User: The target is an excisionase-family DNA binding domain-containing protein from Paenibacillaceae.

Target sequence: MSLSEKNLLTVKEARSELFDNAISEYKLYEMLRQGELPAVKVGAKYLLRRSSIIEWMAAQEQSALAGK

Starting nanobody, numbered sequentially: DVQLVESGGGSVQAGGSLRLSCAASGKTLSNYLMGWFRQAPGKEREGVAAGFLGLGRAYYADSVKGRFTVSLDNAENTVYLQMNSLKPEDTALYYCAAWPLFRPSLSLAGSADYWGQGTQVTVSS

Folding the sequences together gives this model.
């Protein structure tokens, strides 16, 4: 299994693999707590689905492109 | 915060090319959702291209796909819009725009937080 195909990511993994460390872990947790990013909560942990985050990014880009 | 300044506009004949620049001061653009917009007289402003450019992502309006390319130069903190095969219908005032990635609220359906002053592109037949 290649690391690039891991579907469920921790906050630390998502920060490095999907956001290129552009935002802090603190900010990612804040976005997750406020429901701004798609995630699955398992116990006290957040797990971010790679495919869902990529879709979220695409939705933001398409919304921006369609904006006024 | 961030200030955006467009340049590179001008007049060109149909079929020609221009490259627009959007230079930023303040914050690093790689941390922003970036967009290019245009507005022709009497028309609503429309999106041309947008993307998380620091992550290598870009999306284009159908009317410009294959002709326009957006890019980011991190060293110069500048976004470019390369416009090839220009048509008279591309005549417009072109703006670059930015949404901070790190805001708690994601009102991306609304207007971007930061806008440049615009640069005019005129394509003659």

Expert: Every structure and binding outcome here is predicted by computation, not measured.

User: Could changing the binder's phenylalanine 52 to asparagine and serine 105 to threonine weaken the interaction?

Expert: Yes, it likely weakens it greatly. Phe52 in CDR2 lies against the target's Met57, Gln60 and Glu61, while the backbone of Ser105 in CDR3 hydrogen-bonds to Glu36. The mutant has no reliable placement, perhaps partly because asparagine offers less nonpolar surface.

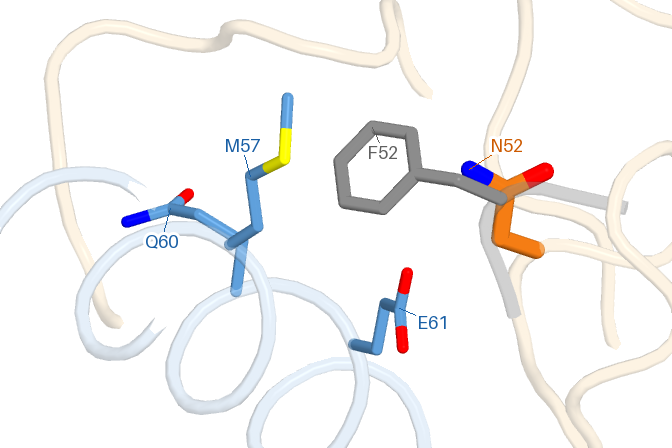
Phenylalanine 52 to asparagine, with the old side chain gray, the new orange, and target Met57, Gln60 and Glu61 blue. Each close-up shows one of several predicted models, with close polar atoms joined by dashes; the text follows the consensus of the predictions, so the two can differ.

User: What do glycine 51 to serine and leucine 106 to isoleucine do to binding?

Expert: Predicted binding becomes much weaker. The original residues only graze the target, at Glu61 and Gln60 respectively, so contacts don't explain why the complex becomes uncertain.

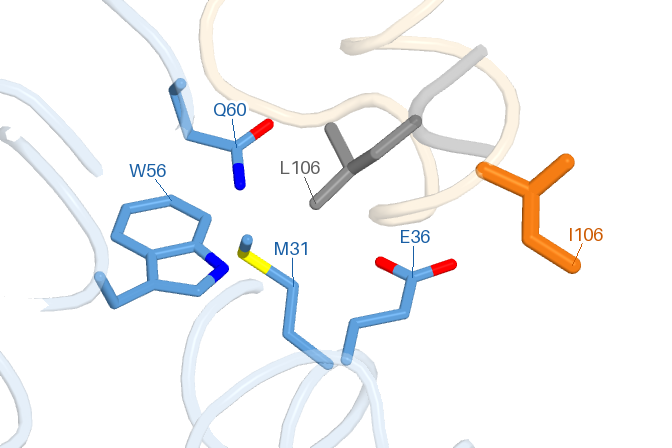
Leucine 106 to isoleucine, overlaid on the earlier pose, near target Glu36 and Gln60.

User: With leucine 33 to proline and tyrosine 59 to phenylalanine, would the binder hold more firmly?

Expert: No, far less firmly in the prediction, with no dependable pose. Leu33 in CDR1 covers the target's Gln60, Glu61 and Ala64, and Tyr59 in CDR2 meets Glu61. Proline may distort the backbone, though losing tyrosine's hydroxyl could also matter.

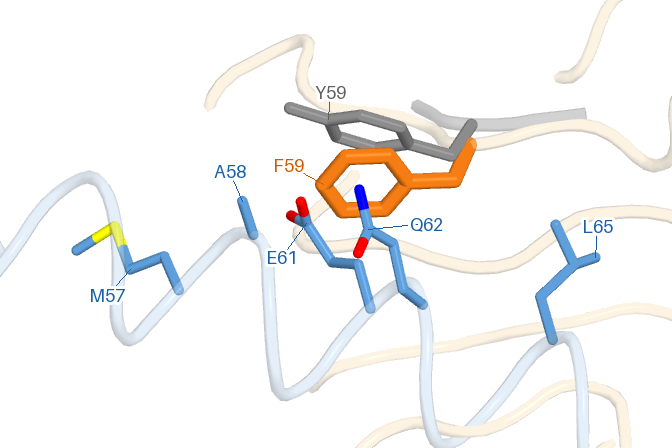
Tyrosine 59 to phenylalanine, overlaid on the earlier pose, near target Glu61 and Gln62.

User: Could leucine 55 to phenylalanine and tyrosine 59 to leucine weaken the interaction?

Expert: Unlikely; it should strengthen it, and this mutant becomes the current lead. Phe55 in CDR2 keeps leucine's contacts with the target's Phe19 and Met57 and adds Ala22 and Ile23, suggesting a ring covers this hydrophobic patch better. Leu59 reaches Gln62 as well as Glu61. CDR3 also gains contacts, so the credit can't be divided.

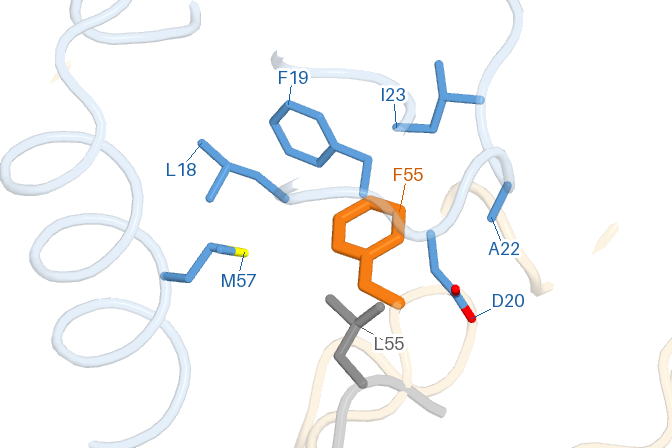
Leucine 55 to phenylalanine, near target Phe19, Ala22, Ile23 and Met57.

User: What follows from glycine 51 to lysine and tryptophan 99 to phenylalanine?

Expert: Binding is predicted to fall far below the current lead's, without a settled pose. Trp99 in CDR3 rests on the target's Ala64, which a smaller ring might cover less well. Lysine may also crowd the space around Gly51.

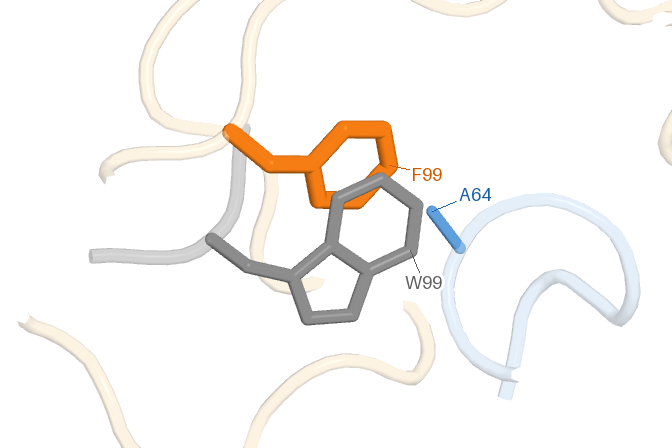
Tryptophan 99 to phenylalanine, near target Ala64.

User: Would arginine 57 to asparagine and serine 111 to glutamine give a firmer hold?

Expert: No, a much looser one is expected, with no reliable placement. Arg57 in CDR2 lies against the target's Met57 and forms a salt bridge with Glu61, which neutral asparagine cannot do. Ser111 only brushes Lys68, making arginine's loss the likelier cause.

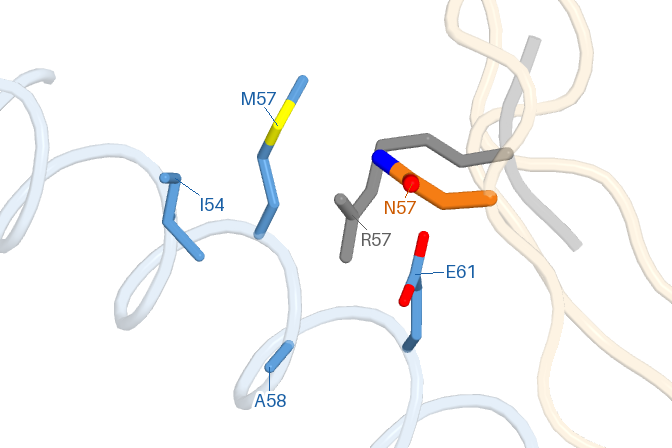
Arginine 57 to asparagine, near target Met57 and Glu61.

User: Could serine 30 to glycine and asparagine 31 to glutamate weaken the interaction?

Expert: Unlikely; it should stay similar, so the current lead stands. Either residue at position 30 just grazes the target's Ala22. Glu31 trades asparagine's faint contacts with Ala22 and Ile23 for a salt bridge to Lys27, without a net benefit.

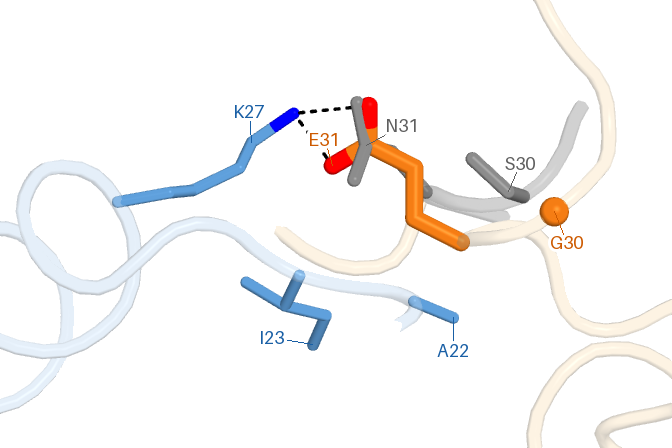
Serine 30 to glycine and asparagine 31 to glutamate, near target Ala22, Ile23 and Lys27.

User: How do glycine 51 to arginine and glycine 54 to alanine affect binding?

Expert: Predicted binding becomes much weaker, and the pose uncertain. Gly51 skims the target's Glu61, and Gly54 skims Phe19, Asp20 and Ala22. Glycine permits tight spacing and unusual backbone angles, which CDR2 may need.

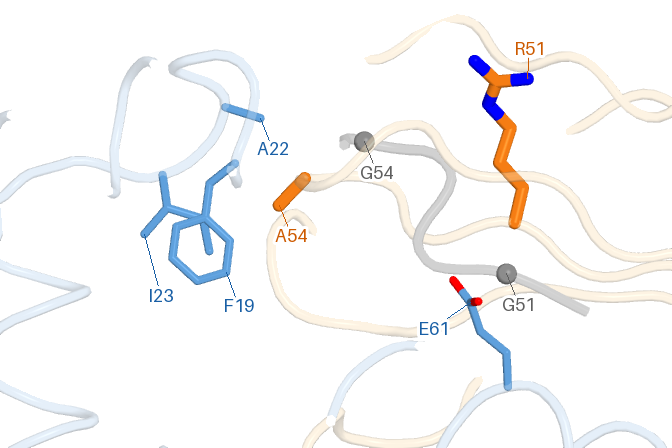
Glycine 51 to arginine and glycine 54 to alanine, overlaid on the earlier pose, near target Phe19 and Glu61.

User: Would the binder grip more firmly with phenylalanine 52 to proline and phenylalanine 102 to valine?

Expert: No, the modelled grip is far weaker, with no clear placement. In the current lead, Phe52 covers the target's Trp56, Met57, Gln60 and Glu61 and makes a backbone hydrogen bond to Glu61, which proline could disrupt. Valine also removes CDR3's ring against Lys27, Met31 and Glu36.

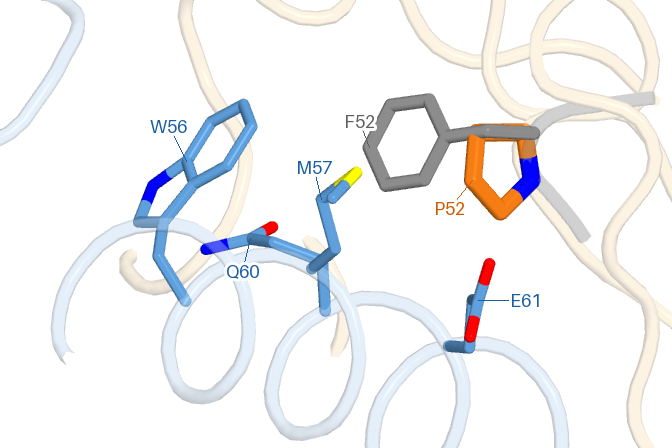
Phenylalanine 52 to proline, overlaid on the earlier pose, near target Trp56, Met57, Gln60 and Glu61.

User: Could arginine 57 to leucine and alanine 109 to serine weaken the interaction?

Expert: Yes, probably greatly, leaving no dependable pose. Leucine could suit the target's Met57 but cannot pair with Glu61's charge. Serine might also disturb Ala109, which touches the target's Ala64 and hydrogen-bonds through its backbone to Gln60 and Ser63.

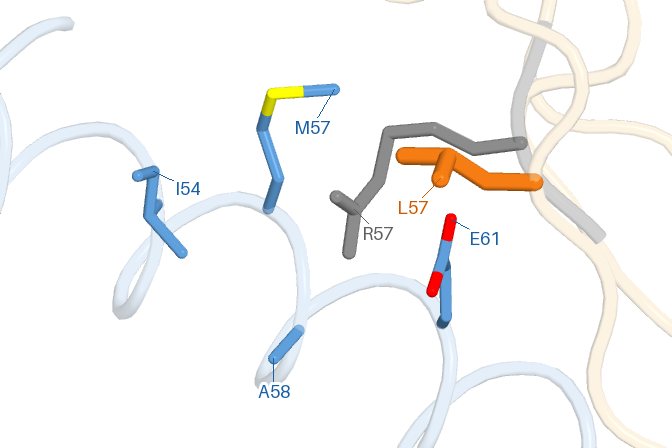
Arginine 57 to leucine, near target Met57 and Glu61.

User: What consequence do glycine 51 to tyrosine and leucine 59 to tyrosine have?

Expert: Predicted binding drops sharply, and the placement is unresolved. Leu59 contacts the target's Glu61 and Gln62, but the starting design accommodates tyrosine there. Suspicion therefore falls on position 51, where every replacement so far accompanies a steep loss.

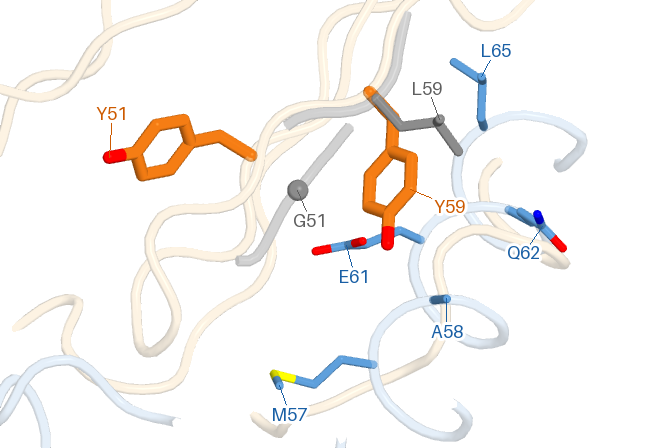
Glycine 51 to tyrosine and leucine 59 to tyrosine, overlaid on the earlier pose, near target Glu61 and Gln62.

User: Would asparagine 31 to aspartate and phenylalanine 102 to lysine tighten the hold?

Expert: Yes, the predicted hold is firmer, making this the current lead. Asp31 sits against the target's Ile23 and forms a salt bridge with Lys27, while neighboring Ser30 gains a hydrogen bond to Ala22's backbone. Lys102 gives up the ring's packing and only brushes the target's Glu36. Glutamate at 31 makes the same bridge without a gain, so aspartate's shorter reach or the lysine may matter.

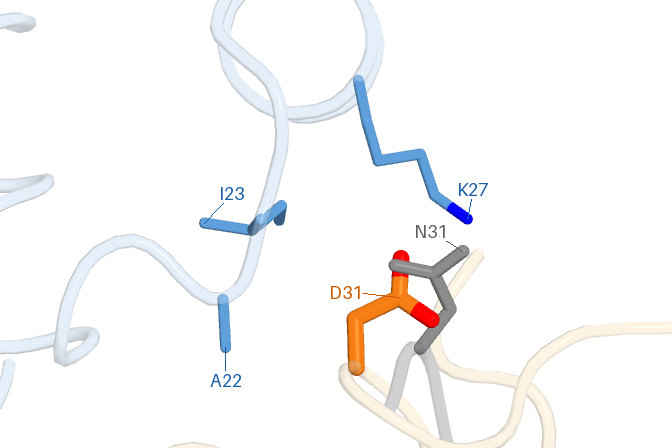
Asparagine 31 to aspartate, near target Ala22, Ile23 and Lys27.

User: Could arginine 57 to tyrosine and tryptophan 99 to glutamate weaken the interaction?

Expert: Yes, it likely weakens it severely, with no settled pose. Tyrosine cannot keep the salt bridge to the target's Glu61, and glutamate puts a charge where tryptophan covers nonpolar Ala64. Either could be costly.

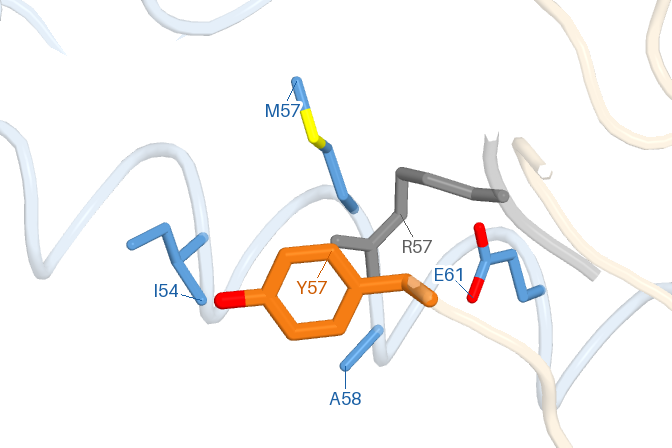
Arginine 57 to tyrosine, near target Met57 and Glu61.

User: What happens with arginine 57 to tyrosine and leucine 108 to isoleucine?

Expert: Expected binding is again much weaker, and the pose unreliable. Leu108 in CDR3 meets the target's Ser63, and isoleucine's branching may fit differently. Still, the missing charge opposite Glu61 is common to every Arg57 mutant.

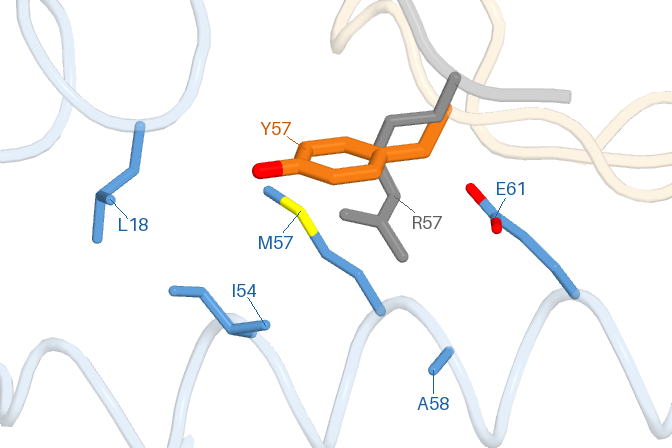
Arginine 57 to tyrosine, near target Ile54, Met57 and Glu61.

User: With serine 30 to phenylalanine and alanine 50 to tyrosine, would the binder hold more firmly?

Expert: No, far less firmly by prediction, with no clear placement. Phenylalanine lacks serine's hydroxyl for bonding to the target's Ala22 backbone. Ala50 in CDR2 nestles against Ala64 and Leu65, where tyrosine may be too bulky.

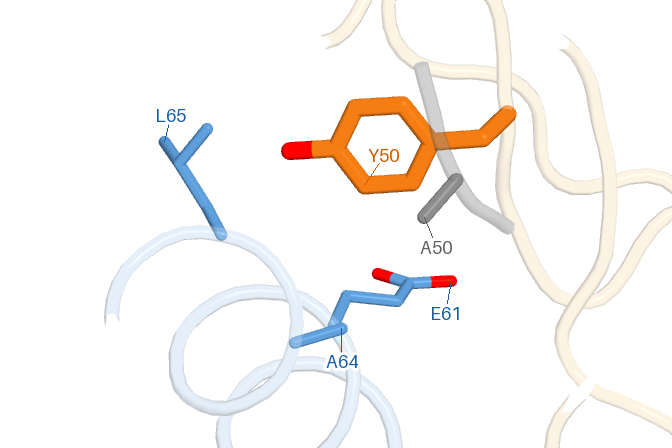
Alanine 50 to tyrosine, near target Glu61, Ala64 and Leu65.

User: Could phenylalanine 52 to asparagine and tryptophan 99 to phenylalanine weaken the interaction?

Expert: Yes, it likely weakens it, though a pose persists. Asn52 touches the target's Phe19 and Met57 but loses Trp56, Gln60 and Glu61. Phe99 still meets Ala64, while the binder's Leu33 and Ala50 lose it. Asp31 swaps its Lys27 bridge for hydrogen bonds to the target's Ser24. The steeper losses seen earlier with each change may reflect their partner changes or backgrounds.

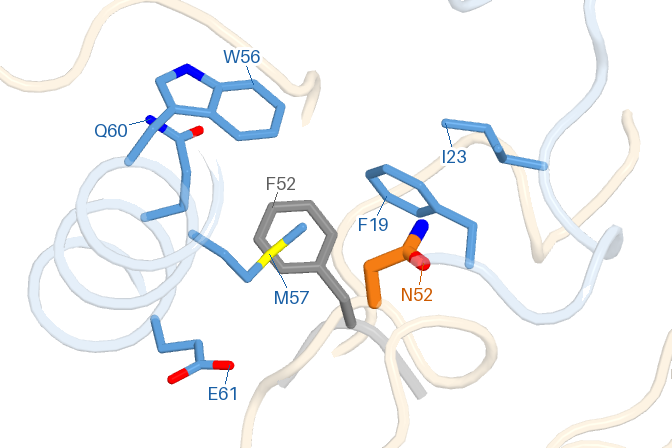
Phenylalanine 52 to asparagine, near target Phe19, Trp56, Met57, Gln60 and Glu61.

User: What do proline 104 to leucine and glycine 110 to arginine do to binding?

Expert: Predicted binding becomes stronger, and this mutant is now the current lead. Pro104 in CDR3 only grazes the target's Glu36 and Gln60, whereas Leu104 packs against Gln60 and hydrogen-bonds to it through the backbone, plausibly using the amide hydrogen proline lacks. Ala50 loses the target's Ala64. Arg110 merely brushes Ser63, where glycine has no lasting contact, so leucine seems the likelier contributor.

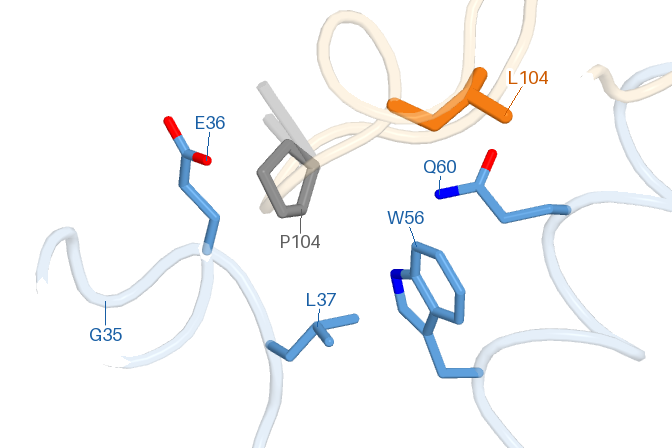
Proline 104 to leucine, near target Glu36, Trp56 and Gln60.

User: Would leucine 101 to methionine and serine 105 to threonine give a firmer hold?

Expert: No, it should be about as firm, so the current lead stays. Met101 keeps leucine's contacts with the target's Ile23, Met31 and Trp56 and adds Phe19, suggesting either hydrophobic chain suits this patch. Thr105 meets Glu36 as serine does.

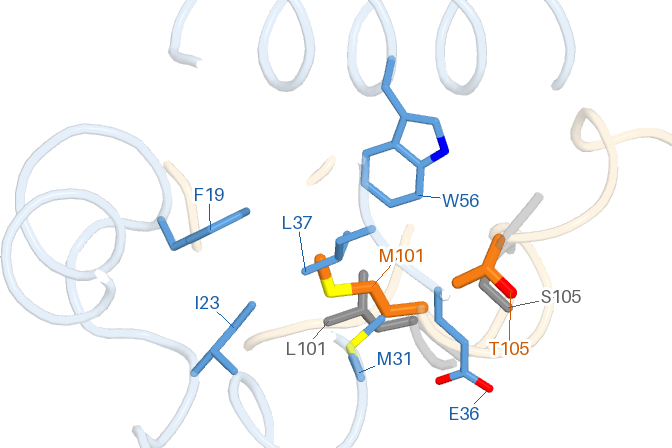
Leucine 101 to methionine and serine 105 to threonine, near target Phe19, Met31, Glu36 and Trp56.

User: Could lysine 102 to asparagine and leucine 106 to tyrosine weaken the interaction?

Expert: Unlikely; it should stay similar, and neither change is kept. Lys102 rests on the target's Met31 in the current lead, whereas asparagine just grazes Glu36. Leu106 has no lasting contact, and tyrosine only skims Gln34, Gly35 and Glu36, so both positions seem peripheral.

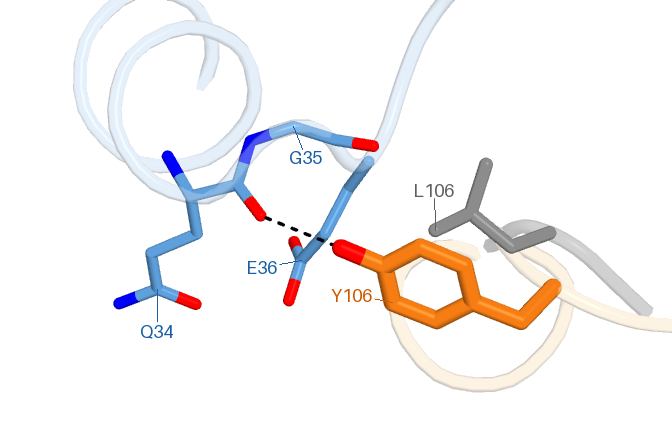
Leucine 106 to tyrosine, near target Gln34, Gly35 and Glu36.

User: Which design is best overall, and what does this target want?

Expert: The current lead, with Asp31, Phe55, Leu59, Lys102, Leu104 and Arg110, is predicted to bind far better than the start, with a confidently modelled interface.

Final sequence: DVQLVESGGGSVQAGGSLRLSCAASGKTLSDYLMGWFRQAPGKEREGVAAGFLGFGRALYADSVKGRFTVSLDNAENTVYLQMNSLKPEDTALYYCAAWPLKRLSLSLARSADYWGQGTQVTVSS

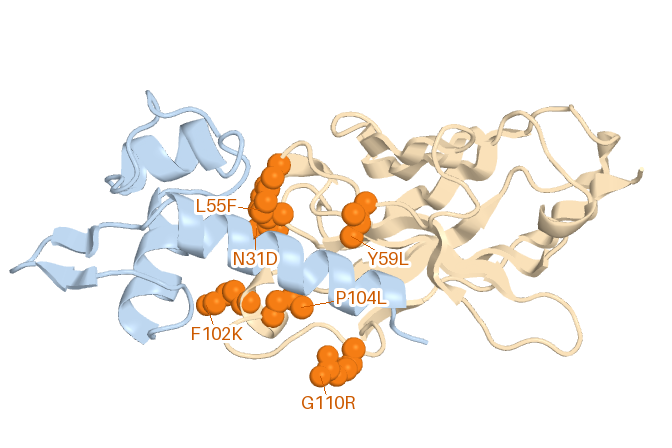
The final complex, target pale blue and binder pale orange, with side chains differing from the start as orange spheres.

The predictions favor hydrophobic cover for the target's Phe19, Ile23, Met31, Trp56 and Met57, supplied by the binder's aromatic Phe52 and Phe55 and aliphatic Leu101. They favor opposite charges, with binder Arg57 facing Glu61 and Asp31 facing Lys27. Along the target's helix from Gln60 to Leu65, they favor packing by Leu33, Ala50, Leu59 and Trp99, plus backbone hydrogen bonds from Leu104, Ser107 and Ala109.

They disfavor replacing the binder's Gly51, Phe52 or Arg57, and more tentatively bulk at 50, proline at 33 or negative charge at 99. Because every mutant pairs two changes, these single-position preferences remain inferences.